# Side-chain chemistry at an antibody interface with a DUF5348 protein

An exposed β-sheet that mixes hydrophobic and charged side chains poses a particular problem: a binder must cover the nonpolar surface without burying the neighbouring charges unpaired. The site considered here, on a DUF5348 domain-containing protein from Bacillales, is of this kind, and the binder is an antibody Fv. All structures and changes in binding described below are computed, not measured.

Target sequence: MTIYQEMIYDDDSDRWIVDFNGRFYGLHCGETFELAIGKTAIPCRIELDSVWYIVLQGIRFNLRKQDTYRIII

Starting Fv: VH: EVQLVESGGGLVQPGGSLRLSCAASGYSGIGHLMNWVRQAPGKGLEWVGDITARKEETNYNQNFKDRFTISRDKSKNTAYLQMNSLRAEDTAVYYCARWVWFPKTDEIRAYWGQGTLVTVSS VL: DIQMTQSPSSLSASVGDRVTITCRASESIKNEPFNDLNWFQQKPGKAPKLLIYSTDKLESGVPSRFSGSGSGTDFTLTISSLQPEDFATYYCHQFYGDRQAFGQGTKVEIK

In silico complex, binder last:
Amino acid sequence: MTIYQEMIYDDDSDRWIVDFNGRFYGLHCGETFELAIGKTAIPCRIELDSVWYIVLQGIRFNLRKQDTYRIII
Amino acid sequence: EVQLVESGGGLVQPGGSLRLSCAASGYSGIGHLMNWVRQAPGKGLEWVGDITARKEETNYNQNFKDRFTISRDKSKNTAYLQMNSLRAEDTAVYYCARWVWFPKTDEIRAYWGQGTLVTVSS
Amino acid sequence: DIQMTQSPSSLSASVGDRVTITCRASESIKNEPFNDLNWFQQKPGKAPKLLIYSTDKLESGVPSRFSGSGSGTDFTLTISSLQPEDFATYYCHQFYGDRQAFGQGTKVEIK
Repeated sequence: MTIYQEMIYDDDSDRWIVDFNGRFYGLHCGETFELAIGKTAIPCRIELDSVWYIVLQGIRFNLRKQDTYRIII
Repeated sequence: EVQLVESGGGLVQPGGSLRLSCAASGYSGIGHLMNWVRQAPGKGLEWVGDITARKEETNYNQNFKDRFTISRDKSKNTAYLQMNSLRAEDTAVYYCARWVWFPKTDEIRAYWGQGTLVTVSS
Repeated sequence: DIQMTQSPSSLSASVGDRVTITCRASESIKNEPFNDLNWFQQKPGKAPKLLIYSTDKLESGVPSRFSGSGSGTDFTLTISSLQPEDFATYYCHQFYGDRQAFGQGTKVEIK
């Protein structure tokens, strides 16, 4: 059974945070995790320039602050 | 500054019910658990249960799960402890407490209310 | 559920003494990425106060005479030079999966 975590944006700290059943871990630039896409999980790295984005298989994807992402970390 | 205020304690007969409230003010982020912790006279701290702020998932000390229910009202930043089928051994000061994680600094803080006394007696 | 056993249950000590309190968990619990062992202080008639979180990190405003250590099932709170304001009851606390447990407490009294 695969256990996914939810990654959400926290405006107050300007960080993406990971929800471990009500306990939160704040991600740092350069941290890696797997993004859940369908039934697969793909390695990526989170970064910040003018916006938060991830690098996934060499391709940049800007994160949307209103979205919740499922990850394995 | 985060402040927690419990209310709803009092004298109740065995078999009765009581609902405690914990109102929170003074915002300090979103990474937190809303807890109920009790302390019988002259005894130690006993965790009763908690509710997550975001997903409202509850967890209970197994000793209480059939009689006690935790809930919250997101719009009022308030948590509740519903206690049913009360017994004399439930006599205690009931604290609400909030464990808060500050993602910016990776710090943990704990905030406690003043406690509310529940006395279960004939 | 996890059992948290503190030792001693009580002790008498003088101002200036070095005080050591131990906390033993019945199981070693890993809750990655978290380090879940905390210490609280409680004075009579007052709500508890967090002293140490994550085994060895001092809460803001806590004097440096307090320290924590340990791993696995065995943890220690140390007060290097007991002060009059340190006479209180001390509790260890830990997460056990999604649940929580407190130790039974250690009362530190004036000799």

Numbering is sequential along each chain and follows no antibody scheme. Binder residues carry the prefix VH or VL, and unprefixed residues belong to the target. Each design is built on, and compared with, the best design so far, called the baseline.

In the starting model, CDR-L1 lies against target F20, F24 and Y25. Target R23 forms a salt bridge with VL D36 and touches the rings of VL F34, VL F95 and VH W101. VH R54 pairs with target E6 and D19, VH K55 also pairs with E6, and VH P103 makes a backbone hydrogen bond to R15.

## The CDR1 loops and the aromatic patch

Design 1 introduces VH H32→F and VL P33→Y. In essence, the pair pushes predicted binding upward. The histidine only grazes target G22, whereas VH F32 rests against G22, R23 and F24. VL Y33 keeps the proline's contacts with F20 and Y25 and extends to I73. Broader nonpolar coverage plausibly outweighs the contacts that VH T52 and VL D98 lose with N21, although neither change can be credited alone. Both are carried forward.

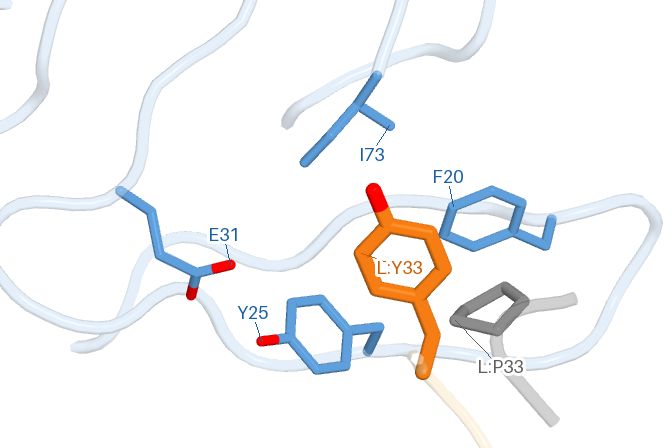
VL P33→Y beside target F20, Y25, E31 and I73, with the old side chain in gray, the new one in orange and target residues in blue. These views use one predicted model apiece and draw its polar contacts as dashes; the text counts only contacts that most of the models share.

Design 2 tests VL F34→I. The computed verdict is a large loss. In the baseline, this phenylalanine touches target F20, R23, F24 and Y25, while the isoleucine variant has no reliably modelled binding mode. A shorter, branched side chain probably cannot replace a flat ring lying among aromatics and an arginine.

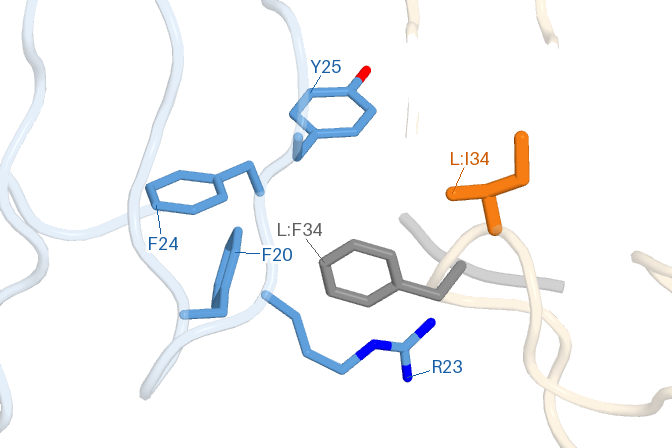
VL F34→I, overlaid on the baseline pose, with target F20, R23, F24 and Y25.

Design 3, the VL Y33→L and VL F95→I variant, is predicted to be a much weaker binder than the baseline. It removes one ring from target F20, Y25 and I73 and another from R23, and the complex cannot be placed with confidence. Aliphatic side chains may be poor substitutes for these rings, but the two effects are not separable.

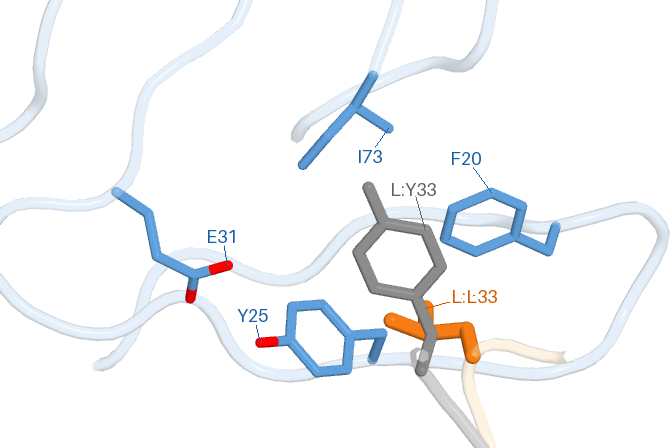
VL Y33→L, overlaid on the baseline pose, with target F20, Y25, E31 and I73.

## CDR-L3 and CDR-H3 around target R23

In design 4, grafting VH D106→E and VL F95→W onto the baseline loosens its modelled grip on the target. VH D106 has no steady partner, and the longer glutamate only just reaches target H28. The tryptophan lies against R23 as the phenylalanine does, while VH F32 loses G22. These small differences do not clearly explain the loss.

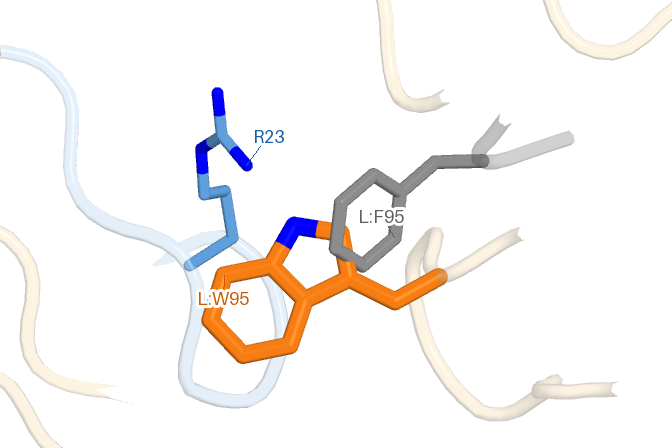
VL F95→W beside target R23.

Design 5, combining VL F95→W with VL Y96→K, is dropped, as it is expected to bind far worse. VL F95 contacts target R23 in the baseline, whereas VL Y96 has no consistent target contact. No dependable pose emerges for the variant. Either extra bulk or a new positive charge in the loop beside R23 could be responsible.

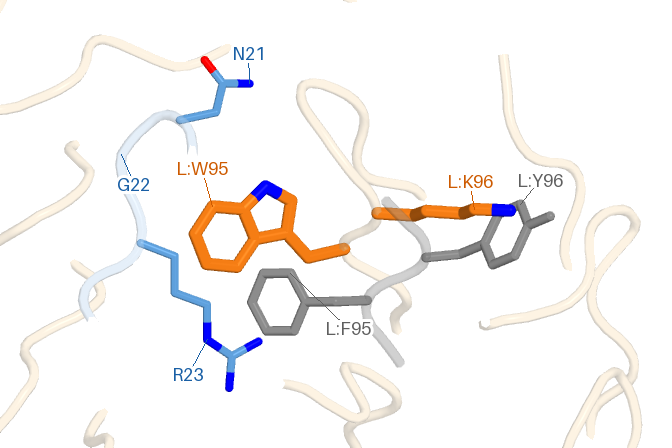
VL F95→W and VL Y96→K with target N21, G22 and R23.

For design 6, carrying VL D98→T, predicted association with the target is on par with the baseline. Threonine settles against target N21, which the aspartate merely brushes. Neither this added contact nor the lost charge appears to matter much, and the change is not retained.

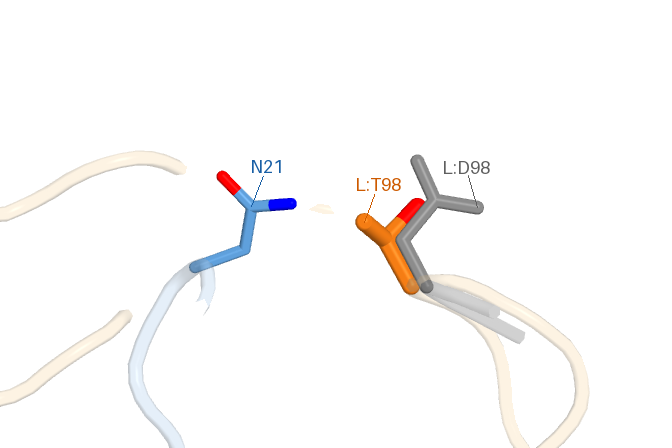
VL D98→T beside target N21.

Design 7 makes VL F95→W alone, which pushes predicted binding sharply downward. The baseline's contact between phenylalanine and target R23 gives way to a complex with no well-defined pose. Because tryptophan is also aromatic, size or shape is the likely problem. This change could by itself account for the losses in designs 4 and 5.

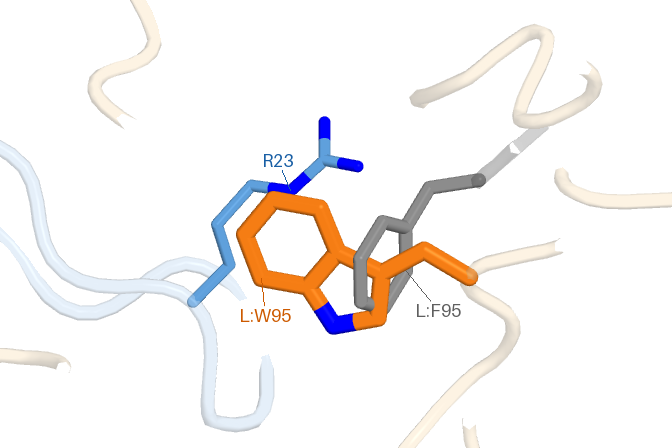
VL F95→W with target R23.

Design 8 pairs VH W101→Y with VL F95→S. The prediction is a large loss. In the baseline, VH W101 covers target I17, F24 and G26, and VL F95 lies against R23. The variant shrinks the first ring, removes the second and cannot be positioned reliably. Serine plausibly leaves R23 without a packing partner on that side, although this design cannot apportion the loss.

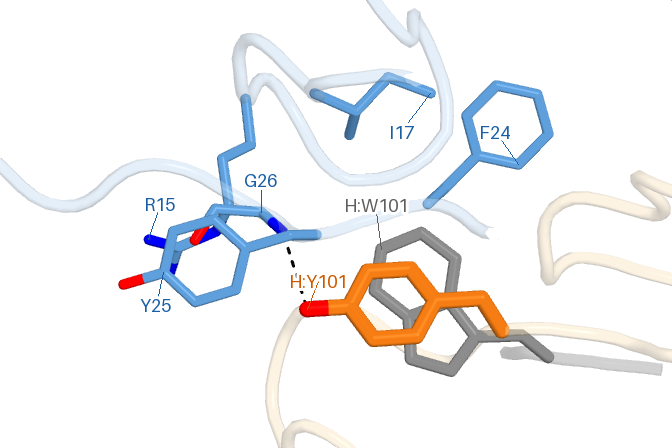
VH W101→Y with target R15, I17, F24, Y25 and G26.

## CDR-L1, CDR-H1 and CDR-H2 along the strands

Design 9, with VH K55→Y and VL Y33→F, is modelled as a weaker binder than the baseline. The lysine only skims target E6 and D19, whereas VH Y55 hydrogen-bonds to D19 and lies against D19, N21 and G22. VL F33 retains F20, Y25 and I73. Elsewhere, VH E57 gains a hydrogen bond to N21 and VH D106 a salt bridge with R15, while VH F32 and VH T52 both lose G22. The contacts do not readily explain the result, and they show that added polar interactions need not improve a design.

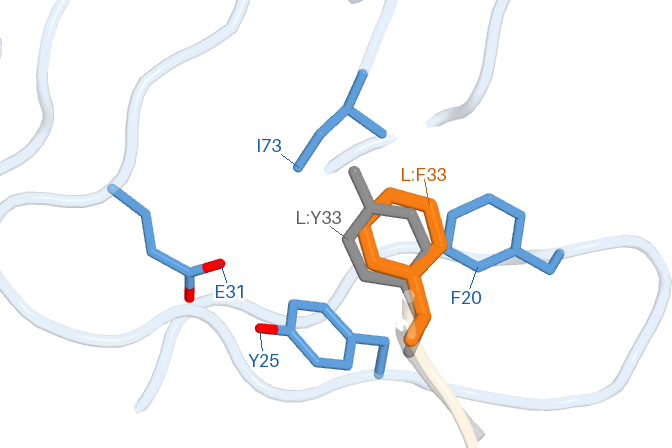
VL Y33→F with target F20, Y25, E31 and I73.

In design 10, adding VH G31→F to the baseline greatly loosens its predicted grip. The glycine has no steady target contact, and the variant yields no trustworthy pose from which to read new ones. Glycine permits backbone conformations that other residues disfavor, so a disturbed CDR-H1 is possible, but the contacts offer no explanation.

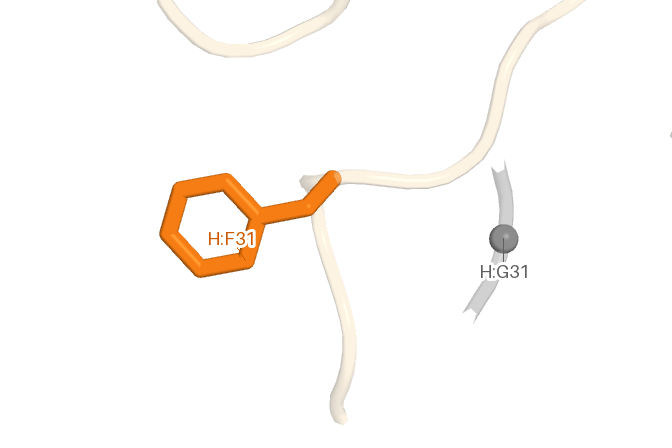
VH G31→F, overlaid on the baseline pose, with no target residue near enough to be drawn.

Design 11, the VL D36→Q variant, is set aside because its computed binding is far worse. The aspartate forms a salt bridge with target R23, and with glutamine the model finds no settled binding mode. Glutamine can accept hydrogen bonds but is longer and neutral. This suggests that an arginine surrounded by rings needs a well-placed countercharge.

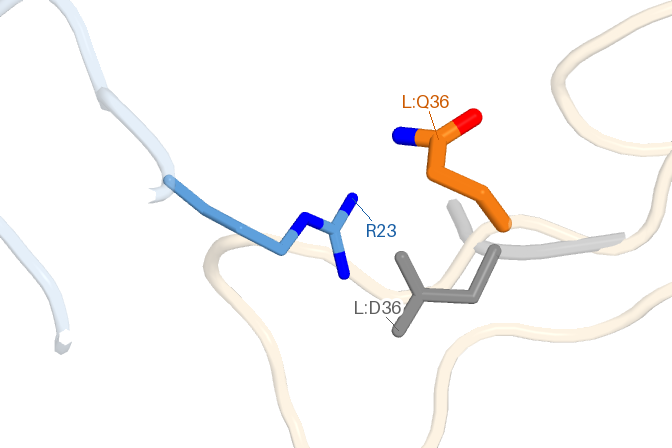
VL D36→Q, overlaid on the baseline pose, with target R23.

For design 12, carrying VL Y33→V, association is predicted to be disfavored relative to the baseline. Valine still touches target F20 but reaches neither Y25 nor I73. Hydrophobicity alone therefore seems insufficient here, and the span of a ring is probably needed to cover the patch.

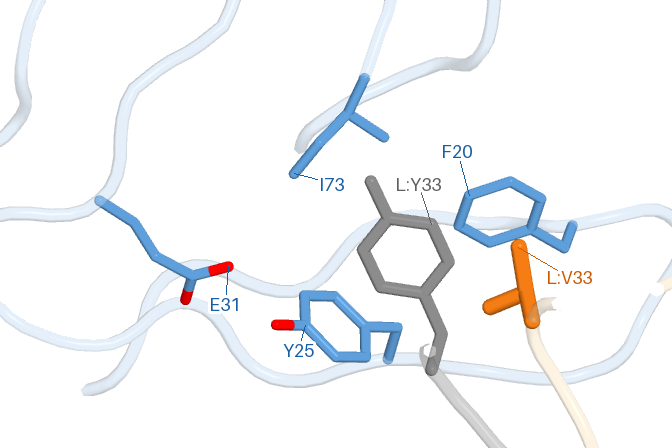
VL Y33→V with target F20, Y25, E31 and I73.

## The sheet around target I17 and the R23 pocket

Design 13 combines VH G31→F with VH D106→E. Together they push predicted binding strongly upward. Neither original residue has a steady partner, but VH F31 now covers target I8, D10, I17 and F24. VH E106 lies along R15, forms a salt bridge with it and hydrogen-bonds to H28. The surroundings adjust as well: VH I30 loses F24, VH F32 loses G22 and R23, VH T52 regains N21, and VL G97 adds a backbone hydrogen bond to R23.

The phenylalanine alone is strongly unfavorable in design 10, so its effect depends on context. One reading is that glutamate, a methylene longer than aspartate, anchors a pose in which the ring can reach the sheet. The glutamate is never tested alone, so the gain belongs to the pair, and both changes enter the baseline.

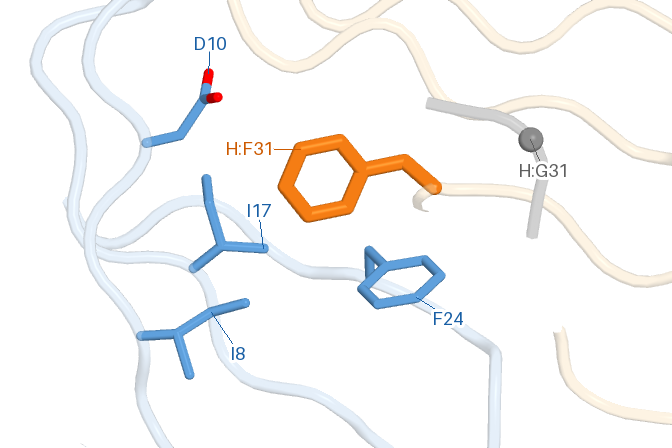
VH G31→F with target I8, D10, I17 and F24.

Design 14 tests VH W101→R with VL Y33→F. The modelled verdict is a large loss. In the current baseline, VH W101 touches target R23 and F24, and VL Y33 covers F20, Y25 and I73. The variant has no credible pose. Since VL F33 preserves its contacts in design 9, a positive charge next to R23 is the likelier cause, although the missing hydroxyl may contribute.

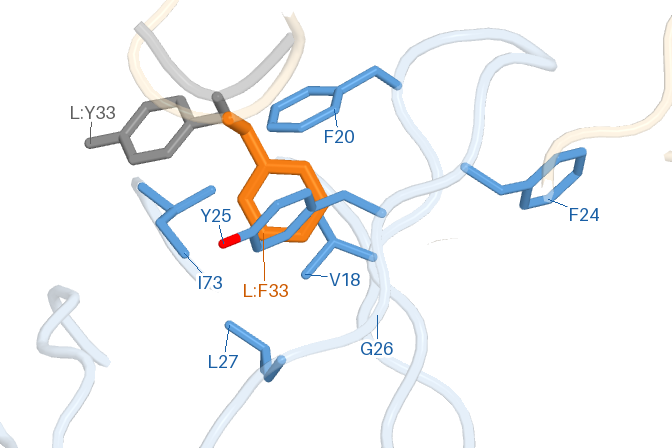
VL Y33→F, overlaid on the baseline pose, with target residues including F20, F24, Y25 and I73.

Design 15, the VH F31→R and VL F95→M variant, is expected to be a weaker binder than the baseline. The arginine keeps target D10, I17 and F24 and forms salt bridges with D10 and D12, but gives up I8. The methionine stays against R23 and adds a backbone hydrogen bond to it. VH I30 regains F24, while VH T52 loses N21 and VH E106 loses both its packing and its salt bridge with R15. The new ion pairs, which carry a desolvation cost, apparently do not repay what is lost, but neither change is isolated.

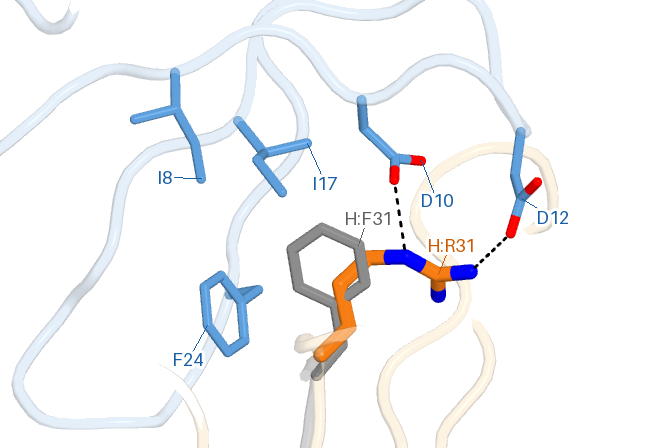
VH F31→R with target I8, D10, D12, I17 and F24.

In design 16, grafting VL F95→D and VL D98→Q onto the baseline severely weakens its computed hold on the target. VL F95 lies against target R23, VL D98 hardly meets N21, and the variant's placement is too uncertain to assign contacts. An aspartate might seem a natural partner for R23, but VL D36 already fills that role. Given the neutral result at VL position 98 in design 6, loss of the ring is the more probable cause.

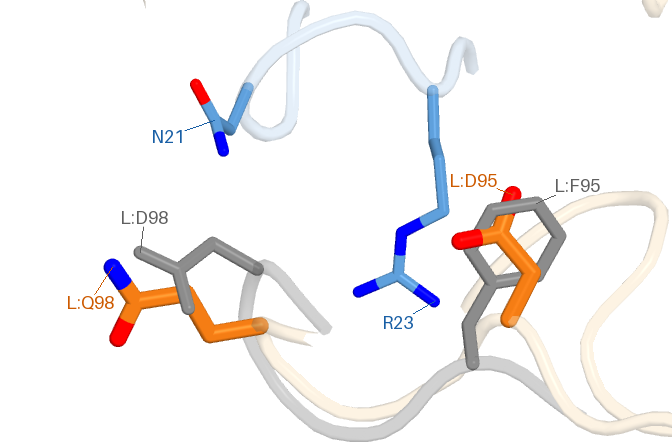
VL F95→D and VL D98→Q, overlaid on the baseline pose, with target N21 and R23.

Design 17, the VH W101→Y variant, is kept as the new baseline, since it is predicted to bind better. Where tryptophan touches target R23 and F24, tyrosine lies on I17 and F24 and hydrogen-bonds to the backbone of G26. VH P103 gains D10, while VH K104 loses S13 and VL G97 loses its hydrogen bond to R23. A ring that both packs and satisfies a backbone polar group seems well suited to this strand. The result points to VL F95→S as the liability in design 8, although the baselines differ.

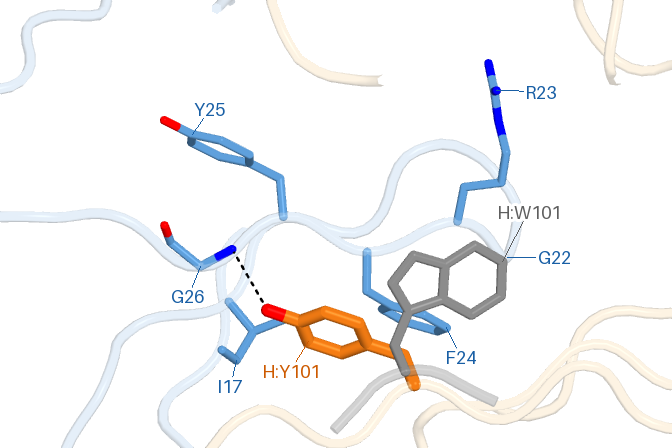
VH W101→Y with target I17, G22, R23, F24, Y25 and G26.

For design 18, carrying VL F95→W, modelled association is strongly disfavored relative to this baseline. The tryptophan touches target G22 in addition to R23, but the binder shifts on the target. VH F31 and VH Y101 both lose I17, and VH T52 loses N21. The larger ring appears to gain its local contact by displacing the heavy chain, and the change is not adopted.

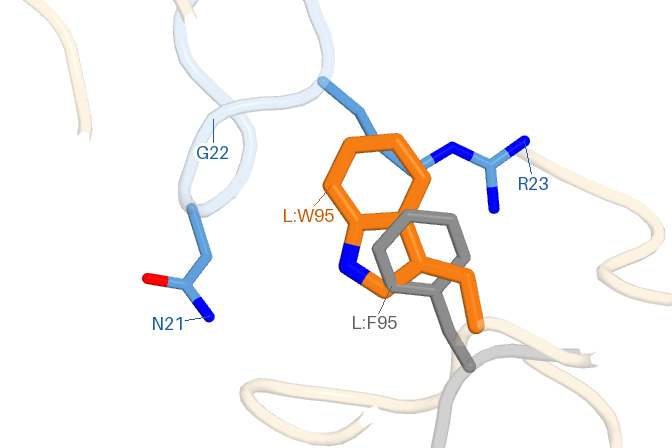
VL F95→W, with the baseline binder overlaid on the new pose, beside target N21, G22 and R23.

## The whole interface

The best design overall is design 17, which carries VH G31→F, VH H32→F, VH W101→Y, VH D106→E and VL P33→Y. It is predicted to bind far better than the starting Fv, and its interface is modelled with confidence.

Final Fv: VH: EVQLVESGGGLVQPGGSLRLSCAASGYSGIFFLMNWVRQAPGKGLEWVGDITARKEETNYNQNFKDRFTISRDKSKNTAYLQMNSLRAEDTAVYYCARWVYFPKTEEIRAYWGQGTLVTVSS VL: DIQMTQSPSSLSASVGDRVTITCRASESIKNEYFNDLNWFQQKPGKAPKLLIYSTDKLESGVPSRFSGSGSGTDFTLTISSLQPEDFATYYCHQFYGDRQAFGQGTKVEIK

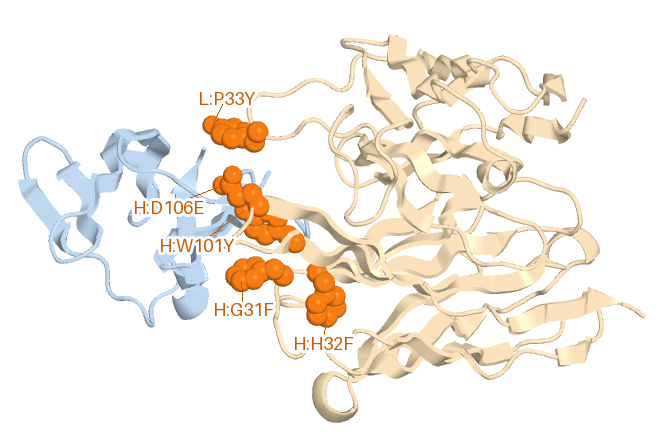
The final complex, with the target in pale blue, the binder in pale orange and the side chains that differ from the start as orange spheres.

The predictions favor a binder that holds target R23 with a carboxylate at VL 36 and phenylalanines at VL 34 and VL 95. Around this centre they favor rings on the nonpolar surface: tyrosine at VL 33 to span F20, Y25 and I73, and tyrosine at VH 101 to cover I17 and F24 and bond to the G26 backbone. Phenylalanine at VH 31 is favored when accompanied by glutamate at VH 106, which engages R15 and H28. Basic residues at VH 54 and VH 55 complement the acidic patch of E6 and D19, though neither is tested alone. VH F32 makes no steady contact in the final model, so its contribution is uncertain.

The predictions disfavor neutralizing VL D36, trading the CDR-L1 rings for aliphatic side chains, and replacing VL F95, where every design with a larger, smaller or charged residue fares worse. Designs with arginine at VH 31 or VH 101 also lose ground, each alongside a second change. Extra contacts are no guarantee of better predicted binding at this site, so each change is best judged by what happens across the whole interface.